Client: The site on this single-stranded DNA-binding protein is rich in arginine and lysine, with acidic and hydrophobic side chains scattered among them. How should a minibinder meet such a mixed surface?

The target is: MFETPITVVGRIVTDPRRRTVGDQDVVKFRMASNTRRRTDDGNWEPGDSLFVNVNCWGRLVTGVAASLKKGDAVIAVGNVHTNEYDDREGVRRSSLELRAVAVGPDLARYIAKLEKHGQSQAGPAGDADVAGPAAATDSEPEGEGLALSA

The starting binder is: HYKINDADVMLNRDGNYFVSLEVTSKSEKKLEKLMRKFEKLLKRMAKKSSSILAVFIDLELNDDGEWLLIVAVETKDKSASEEIMKALLKIAKQ

Structure prediction before any mutation:
């Protein structure tokens, strides 16, 4: 079995949508990349386009949903395959589907401030373990209240 | 007949403007015709203006079984983005 790795640098063109598939969540969004080329007379115009549907599973679901939106410049890394289907007239159509391994903002365009993934869920079990001063012994207490978001 | 589901002119977090239009229909042929009108318009506008940085147009069958036409345009200027949206909506309402 062969996987086809791809890296796509481009923009999110539809808002990321969270859906449940079976017992798992997925976030899906469409992204596009576009080249630019100069014409002979010094103007420039849009070049080639690539459209891909990005499918985010696991920990990417929370991170993408919390961090990224339509219009953002992003880098998506993962494995690509063609999804084929027939339209109503029997014409074979296809779309590129990317199963994402990593998605992030394109830092050529942004300065990013990062938050630890999953920090807001360090909740009740951790609080019970750190009731009282013993929580401050050899480790930073989880209840110090910084960075409640993912 | 087709339905305009989303029409936004927004300032992206990197300081450029983003025009976004989404149109759905059960009829692929109606959206193909609309898409070609949008392509002709946007190509013409891009030749006249250096404010248009990128044009994204795509037509696909969405997960709900309807055809979805996506148009997105990145511009340097707010006025260009507003002019583009106005022109796209004028065509879509014909």
């Amino acid at each position: 079995m062969f996987e086809t790795p791809i890296t796509v640098v481009g923009r999110i063109v539809t808002d990321p949508r969270r859906r449940t598939v079976g017992d798992q969540d997925v976030v899906k969004f469409r992204m596009a990349s576009n080249t630019r080329r100069r014409t002979d007379d010094g103007n420039w115009e849009p070049g080639d386009s690539l459209f891909v549907n990005v499918n985010c599973w696991g920990r990417l679901v929370t991170g993408v949903a919390a961090s990224l939106k339509k219009g953002d410049a992003v880098i998506a890394v993962g494995n690509v395959h063609t999804n084929e289907y027939d339209d109503r007239e029997g014409v074979r159509r296809s779309s590129l589907e990317l199963r994402a391994v990593a998605v992030g903002p394109d830092l050529a365009r942004y300065i990013a401030k990062l938050e630890k993934h999953g920090q807001s869920q360090a909740g009740p079990a951790g609080d019970a373990d750190v009731a009282g001063p013993a929580a401050a012994t050899d480790s930073e207490p989880e209840g110090e209240g910084l960075a409640l978001s993912a | 007949h087709y339905k305009i589901n989303d029409a936004d002119v927004m300032l992206n977090r990197d300081g450029n403007y983003f025009v976004s239009l989404e149109v759905t229909s059960k009829s692929e042929k109606k959206l193909e015709k609309l898409m070609r009108k949008f392509e002709k318009l946007l190509k013409r506008m891009a030749k006249k203006s250096s404010s248009i940085l990128a044009v994204f147009i795509d037509l696909e069958l969405n997960d709900d079984g309807e055809w979805l036409l996506i148009v997105a345009v990145e511009t340097k200027d707010k006025s260009a983005s507003e002019e583009i949206m106005k022109a796209l909506l004028k065509i879509a309402k014909q």

Consultant: It has to balance charge pairing, hydrogen bonding and shape. Every structure and binding effect I describe is computed, not measured. Replacements are always in the binder, and each mutant is built on and compared with the best design so far.

Client: What does F56S do? Binder F56, on the third strand, rests against target V13, A32 and F51.

Consultant: Predicted affinity increases, so S56 is carried forward. Serine still touches target F51 and hydrogen-bonds to N34, while binder A54 and A46 now reach target N34 and P46. Removing the bulky ring probably lets this region settle closer.

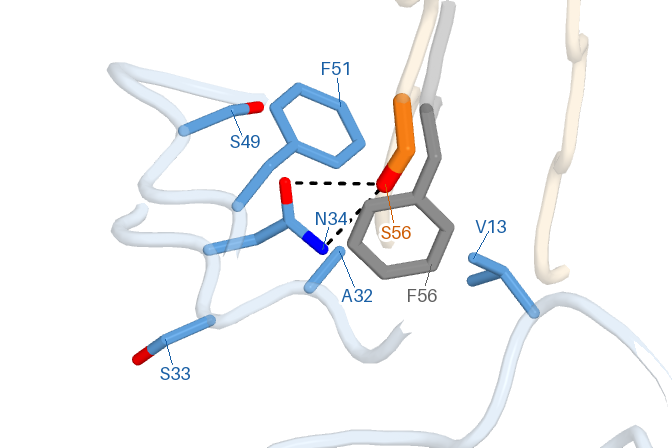
F56S near target V13, A32, N34 and F51, with the old side chain gray, the new one orange and the target blue. Each close-up shows one of several predicted models, with close polar atoms joined by dashes; the description keeps to bonds found in a majority of the models.

Client: And R13Y with V55Y? Binder R13, in a loop, salt-bridges target D72, hydrogen-bonds to the S67 backbone and lies against K69 and Y110. Binder V55 touches target P46 and makes a backbone hydrogen bond to S49.

Consultant: The calculation disfavors the pair. Y13 retains only target Y110, and Y55 only P46. Binder N12 also loses target G71. The missing polar bonds may explain it, though either tyrosine could be responsible.

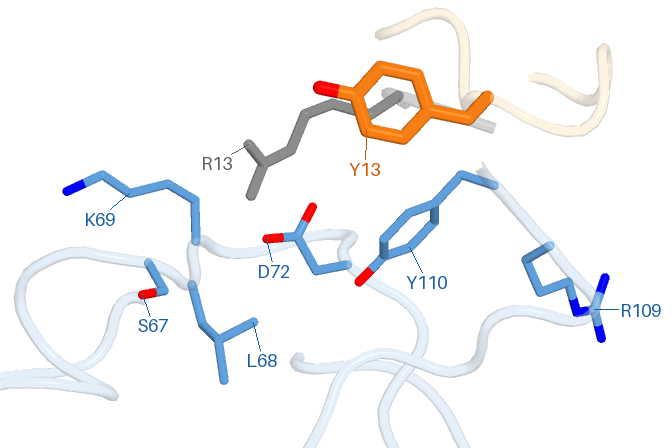
R13Y beside target S67, K69, D72 and Y110.

Client: What about V55I, at that same contact with target P46 and S49, plus I70V? Binder I70, on the fourth strand, touches target T14.

Consultant: This mutant is more likely to bind, by the model, and both replacements stay. I55 preserves valine's contacts, and V70 reaches target V13 as well as T14. Small adjustments between branched side chains may refine the fit, but I cannot separate their contributions.

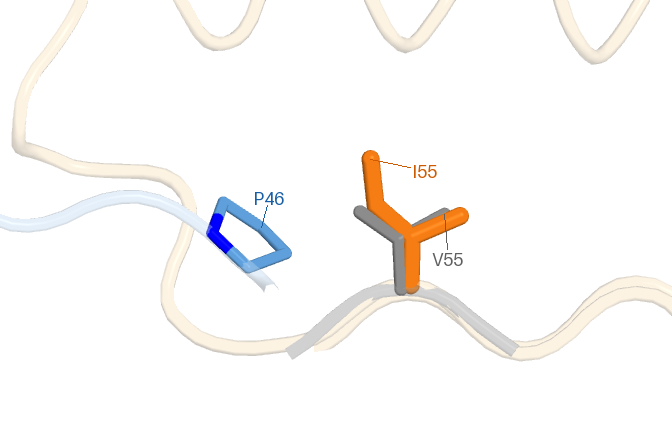
V55I next to target P46.

Client: How do E32D and L68D fare? Binder E32, on the first helix, salt-bridges target R93, and binder L68, on the fourth strand, grazes target R30.

Consultant: They are predicted to impair binding. D68 gains a salt bridge with target R30, but the shorter D32 hardly reaches R93, and binder A46 and I55 lose target P46. The new charge pair apparently does not cover the losses.

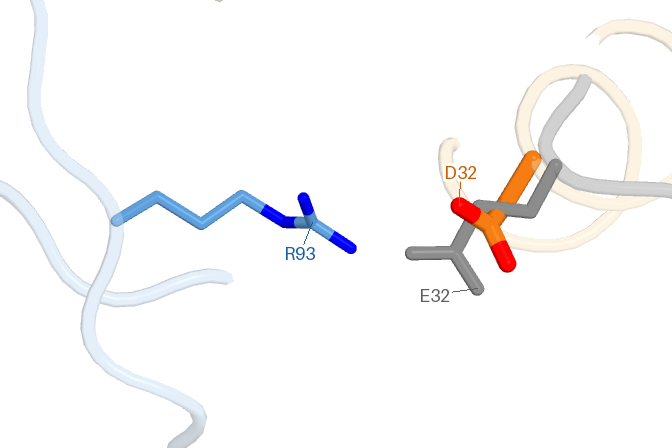
E32D facing target R93.

Client: Suppose R13H changes the arginine that holds target D72 and S67, together with D58E? Binder D58, on the third strand, salt-bridges target R30 and touches F51.

Consultant: Predicted affinity decreases. H13 keeps only target Y110, while E58 touches R30 and F51 without the salt bridge. Histidine is short and mostly neutral, and glutamate may overshoot its partner, so either could contribute.

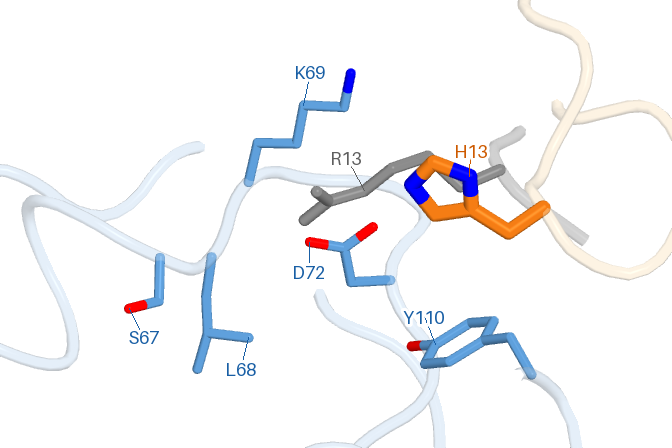
R13H with target S67, K69, D72 and Y110.

Client: And R13Q alone, at those same contacts?

Consultant: It is less likely to bind, by the model. Glutamine touches target Y110 but loses D72, S67 and K69, and binder D14 slips off Y110. Arginine's reach and charge appear to matter, even with the positive target K69 nearby.

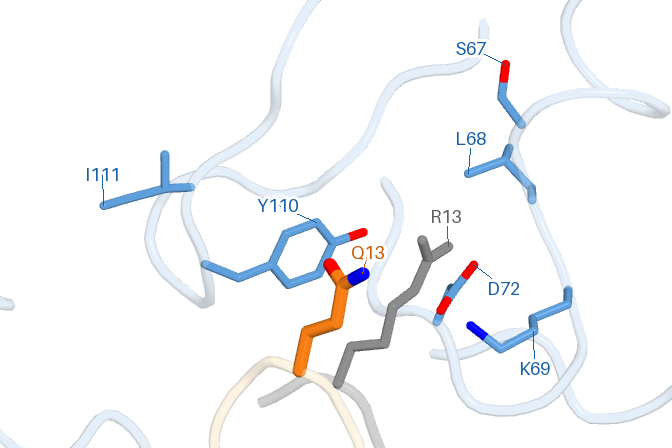
R13Q among target S67, K69, D72 and Y110.

Client: What happens with S20D and L53A? Binder S20, on the second strand, hydrogen-bonds to target K70. Binder L53, on the third, brushes target R36 and P46.

Consultant: The calculation strongly disfavors them. D20 salt-bridges target K70, but binder D8 loses its own bridge to that lysine, and A53 makes no lasting contact. Farther away, binder E32 loses its bridge to target R93, and L61 its backbone bond to Y85. Acids competing for K70, or weaker support from alanine, might shift the whole binder.

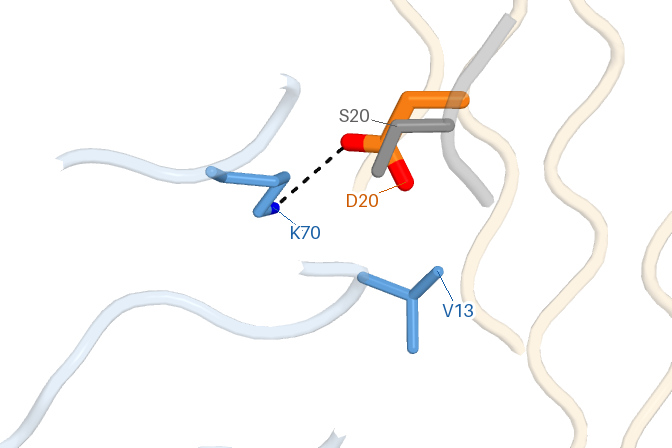
S20D near target V13 and K70.

Client: How about N12D with F18H? Binder N12, on the first strand, hydrogen-bonds to the backbone of target G71, and F18, on the second, covers target V13 and G71.

Consultant: Predicted affinity decreases sharply. Both new side chains go to target R11, D12 through a salt bridge and H18 through a hydrogen bond. They abandon G71, and binder D8 loses target K70. The original amide and hydrophobic ring probably seat this edge of the sheet better.

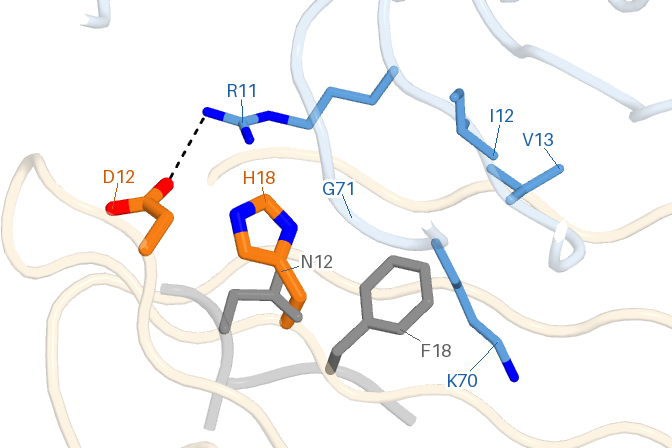
N12D and F18H around target R11, V13, K70 and G71.

Client: What of K29D? Binder K29, on the first helix, salt-bridges target E89.

Consultant: Predicted affinity is essentially unchanged, so K29 stays. D29 puts a like charge near target E89 with no evident penalty. Perhaps that loop contact is exposed enough for water to screen it.

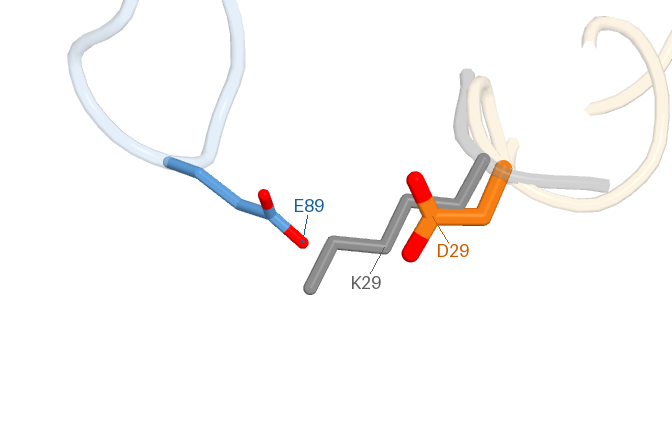
D29 replacing K29 opposite target E89.

Client: What does R13P do to the loop that grips target D72 and S67?

Consultant: It is predicted to impair binding. Proline keeps only target Y110, and binder D14 again loses that tyrosine. This resembles the glutamine result, so the missing arginine contacts are a likelier cause than proline's rigidity.

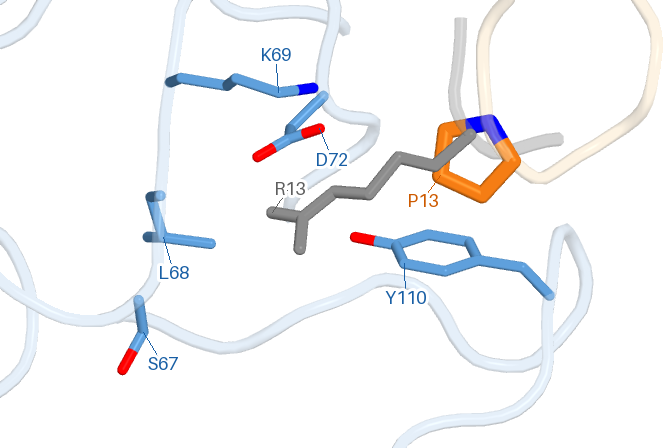
R13P alongside target S67, K69, D72 and Y110.

Client: And D63Q? Binder D63 sits in a loop and salt-bridges target R19 and K28.

Consultant: The calculation disfavors it. Glutamine hydrogen-bonds to target R19 but loses K28. A carboxylate probably suits these neighboring positive charges better than a neutral amide.

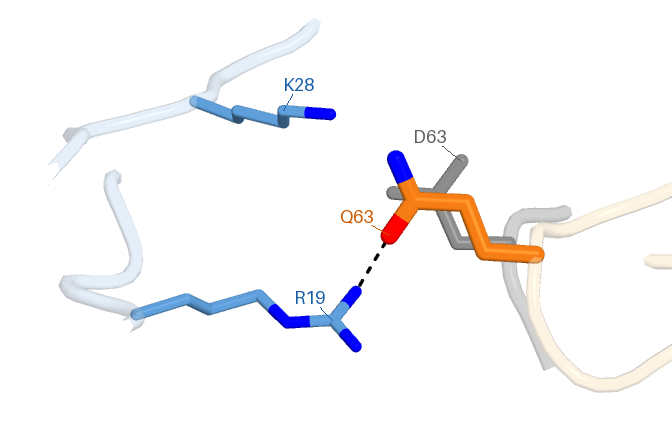
D63Q near target R19 and K28.

Client: What about D6V with E60Q? Binder D6, on the first strand, salt-bridges target K70. Binder E60, on the third, salt-bridges target R30, hydrogen-bonds to N53 and touches S95.

Consultant: Together they are predicted to improve binding, and both are kept. V6 only skims target K70, while Q60 still lies against R30 and bonds to N53. The contacts do not readily explain the gain. Binder D8 and D58 already pair with those basic residues, so the extra acids may be redundant.

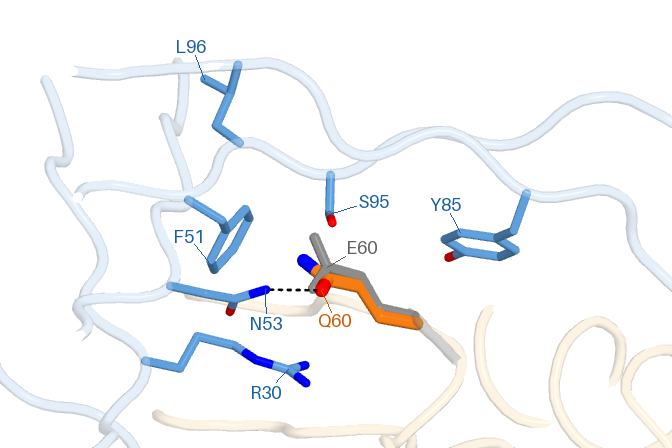
E60Q among target R30, F51, N53, Y85 and S95.

Client: How does L53V fare? Binder L53 now makes a backbone hydrogen bond to target R36.

Consultant: It is about equally likely to bind, by the model, and leucine remains. Valine keeps that bond, which may be why another hydrophobic side chain serves as well.

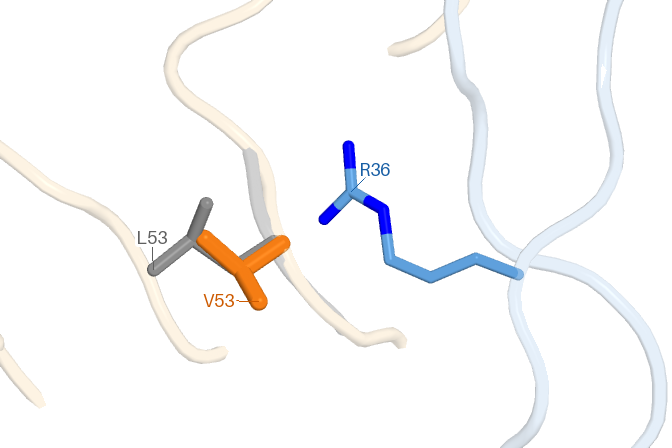
L53V beside target R36.

Client: And L53E at that bond to target R36, combined with E22K? Binder E22, on the second strand, lightly touches target V13 and T14.

Consultant: This mutant is far less likely to bind, by the model. E53 loses the backbone bond and only brushes target R36 and P46, while K22 finds no stable partner. Position 53 may need a sizable hydrophobic group, though adding lysine near a basic surface could also hurt.

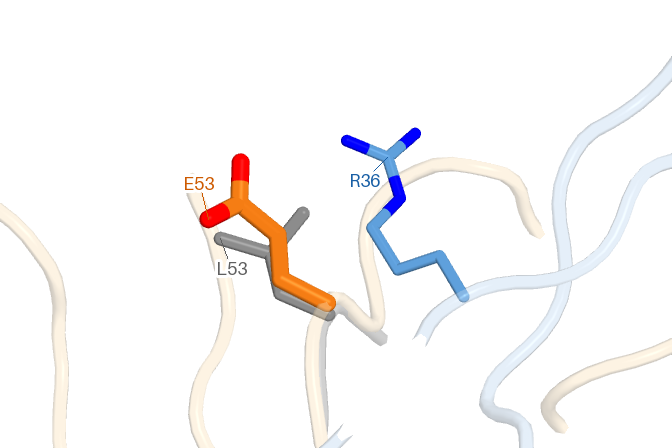
L53E next to target R36.

Client: What happens with L68A and E74V, both on the fourth strand? Binder L68 grazes target R30, and E74 salt-bridges target R11.

Consultant: Predicted affinity decreases. V74 touches target R11 without pairing its charge, A68 has no steady contact, and binder V70 loses target V13. The lost salt bridge or leucine's lost bulk could account for it.

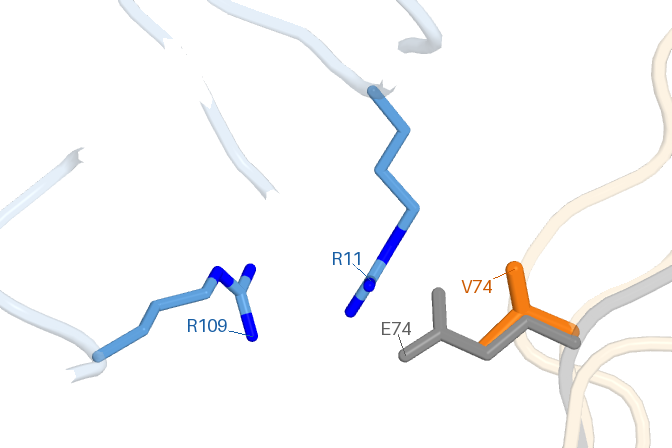
E74V near target R11 and R109.

Client: And K29Q, where the lysine touches and salt-bridges target E89?

Consultant: The calculation neither favors nor disfavors it, so it is not adopted. Glutamine makes no persistent target contact. As with aspartate, this suggests that the bridge contributes little.

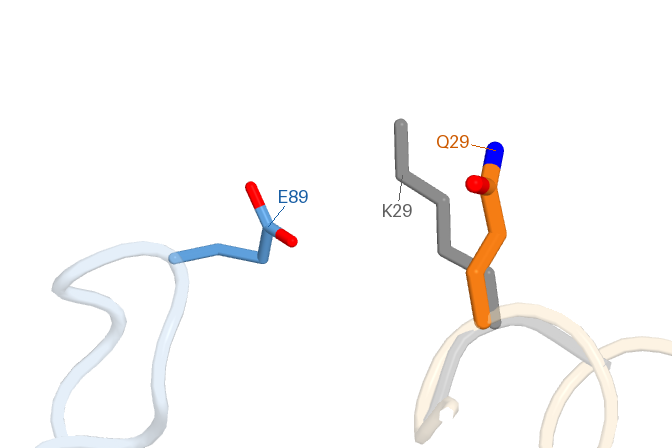
K29Q opposite target E89.

Client: Which design is best overall?

Consultant: The one carrying D6V, V55I, F56S, E60Q and I70V. The calculation strongly favors it over the start, and its modelled interface is confident.

Its sequence is: HYKINVADVMLNRDGNYFVSLEVTSKSEKKLEKLMRKFEKLLKRMAKKSSSILAISIDLQLNDDGEWLLVVAVETKDKSASEEIMKALLKIAKQ

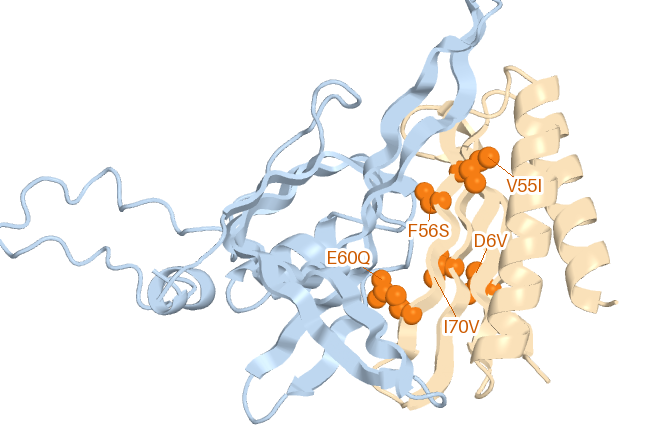
The final complex, with the target pale blue, the binder pale orange and the changed side chains as orange spheres.

Client: So what does this target want from a binder?

Consultant: The clearest predictions favor arginine at binder position 13 for target D72 and S67, aspartate at 63 for target R19 and K28, and small, polar serine at 56 beside target N34 and F51.

Paired replacements give softer guidance. They favor keeping binder N12 and F18 over target G71, S20 at target K70, and binder D58, E32 and E74 against target R30, R93 and R11, respectively. Branched hydrophobic side chains suit binder positions 55 and 70, leucine or valine suits 53, and neutral residues serve at 6 and 60. Position 29 appears tolerant.

The predictions argue against a bulky ring at 56, and against adding acids merely because the target is basic: the mutants that gave a newly placed aspartate a salt bridge also lost established contacts and had lower predicted affinity.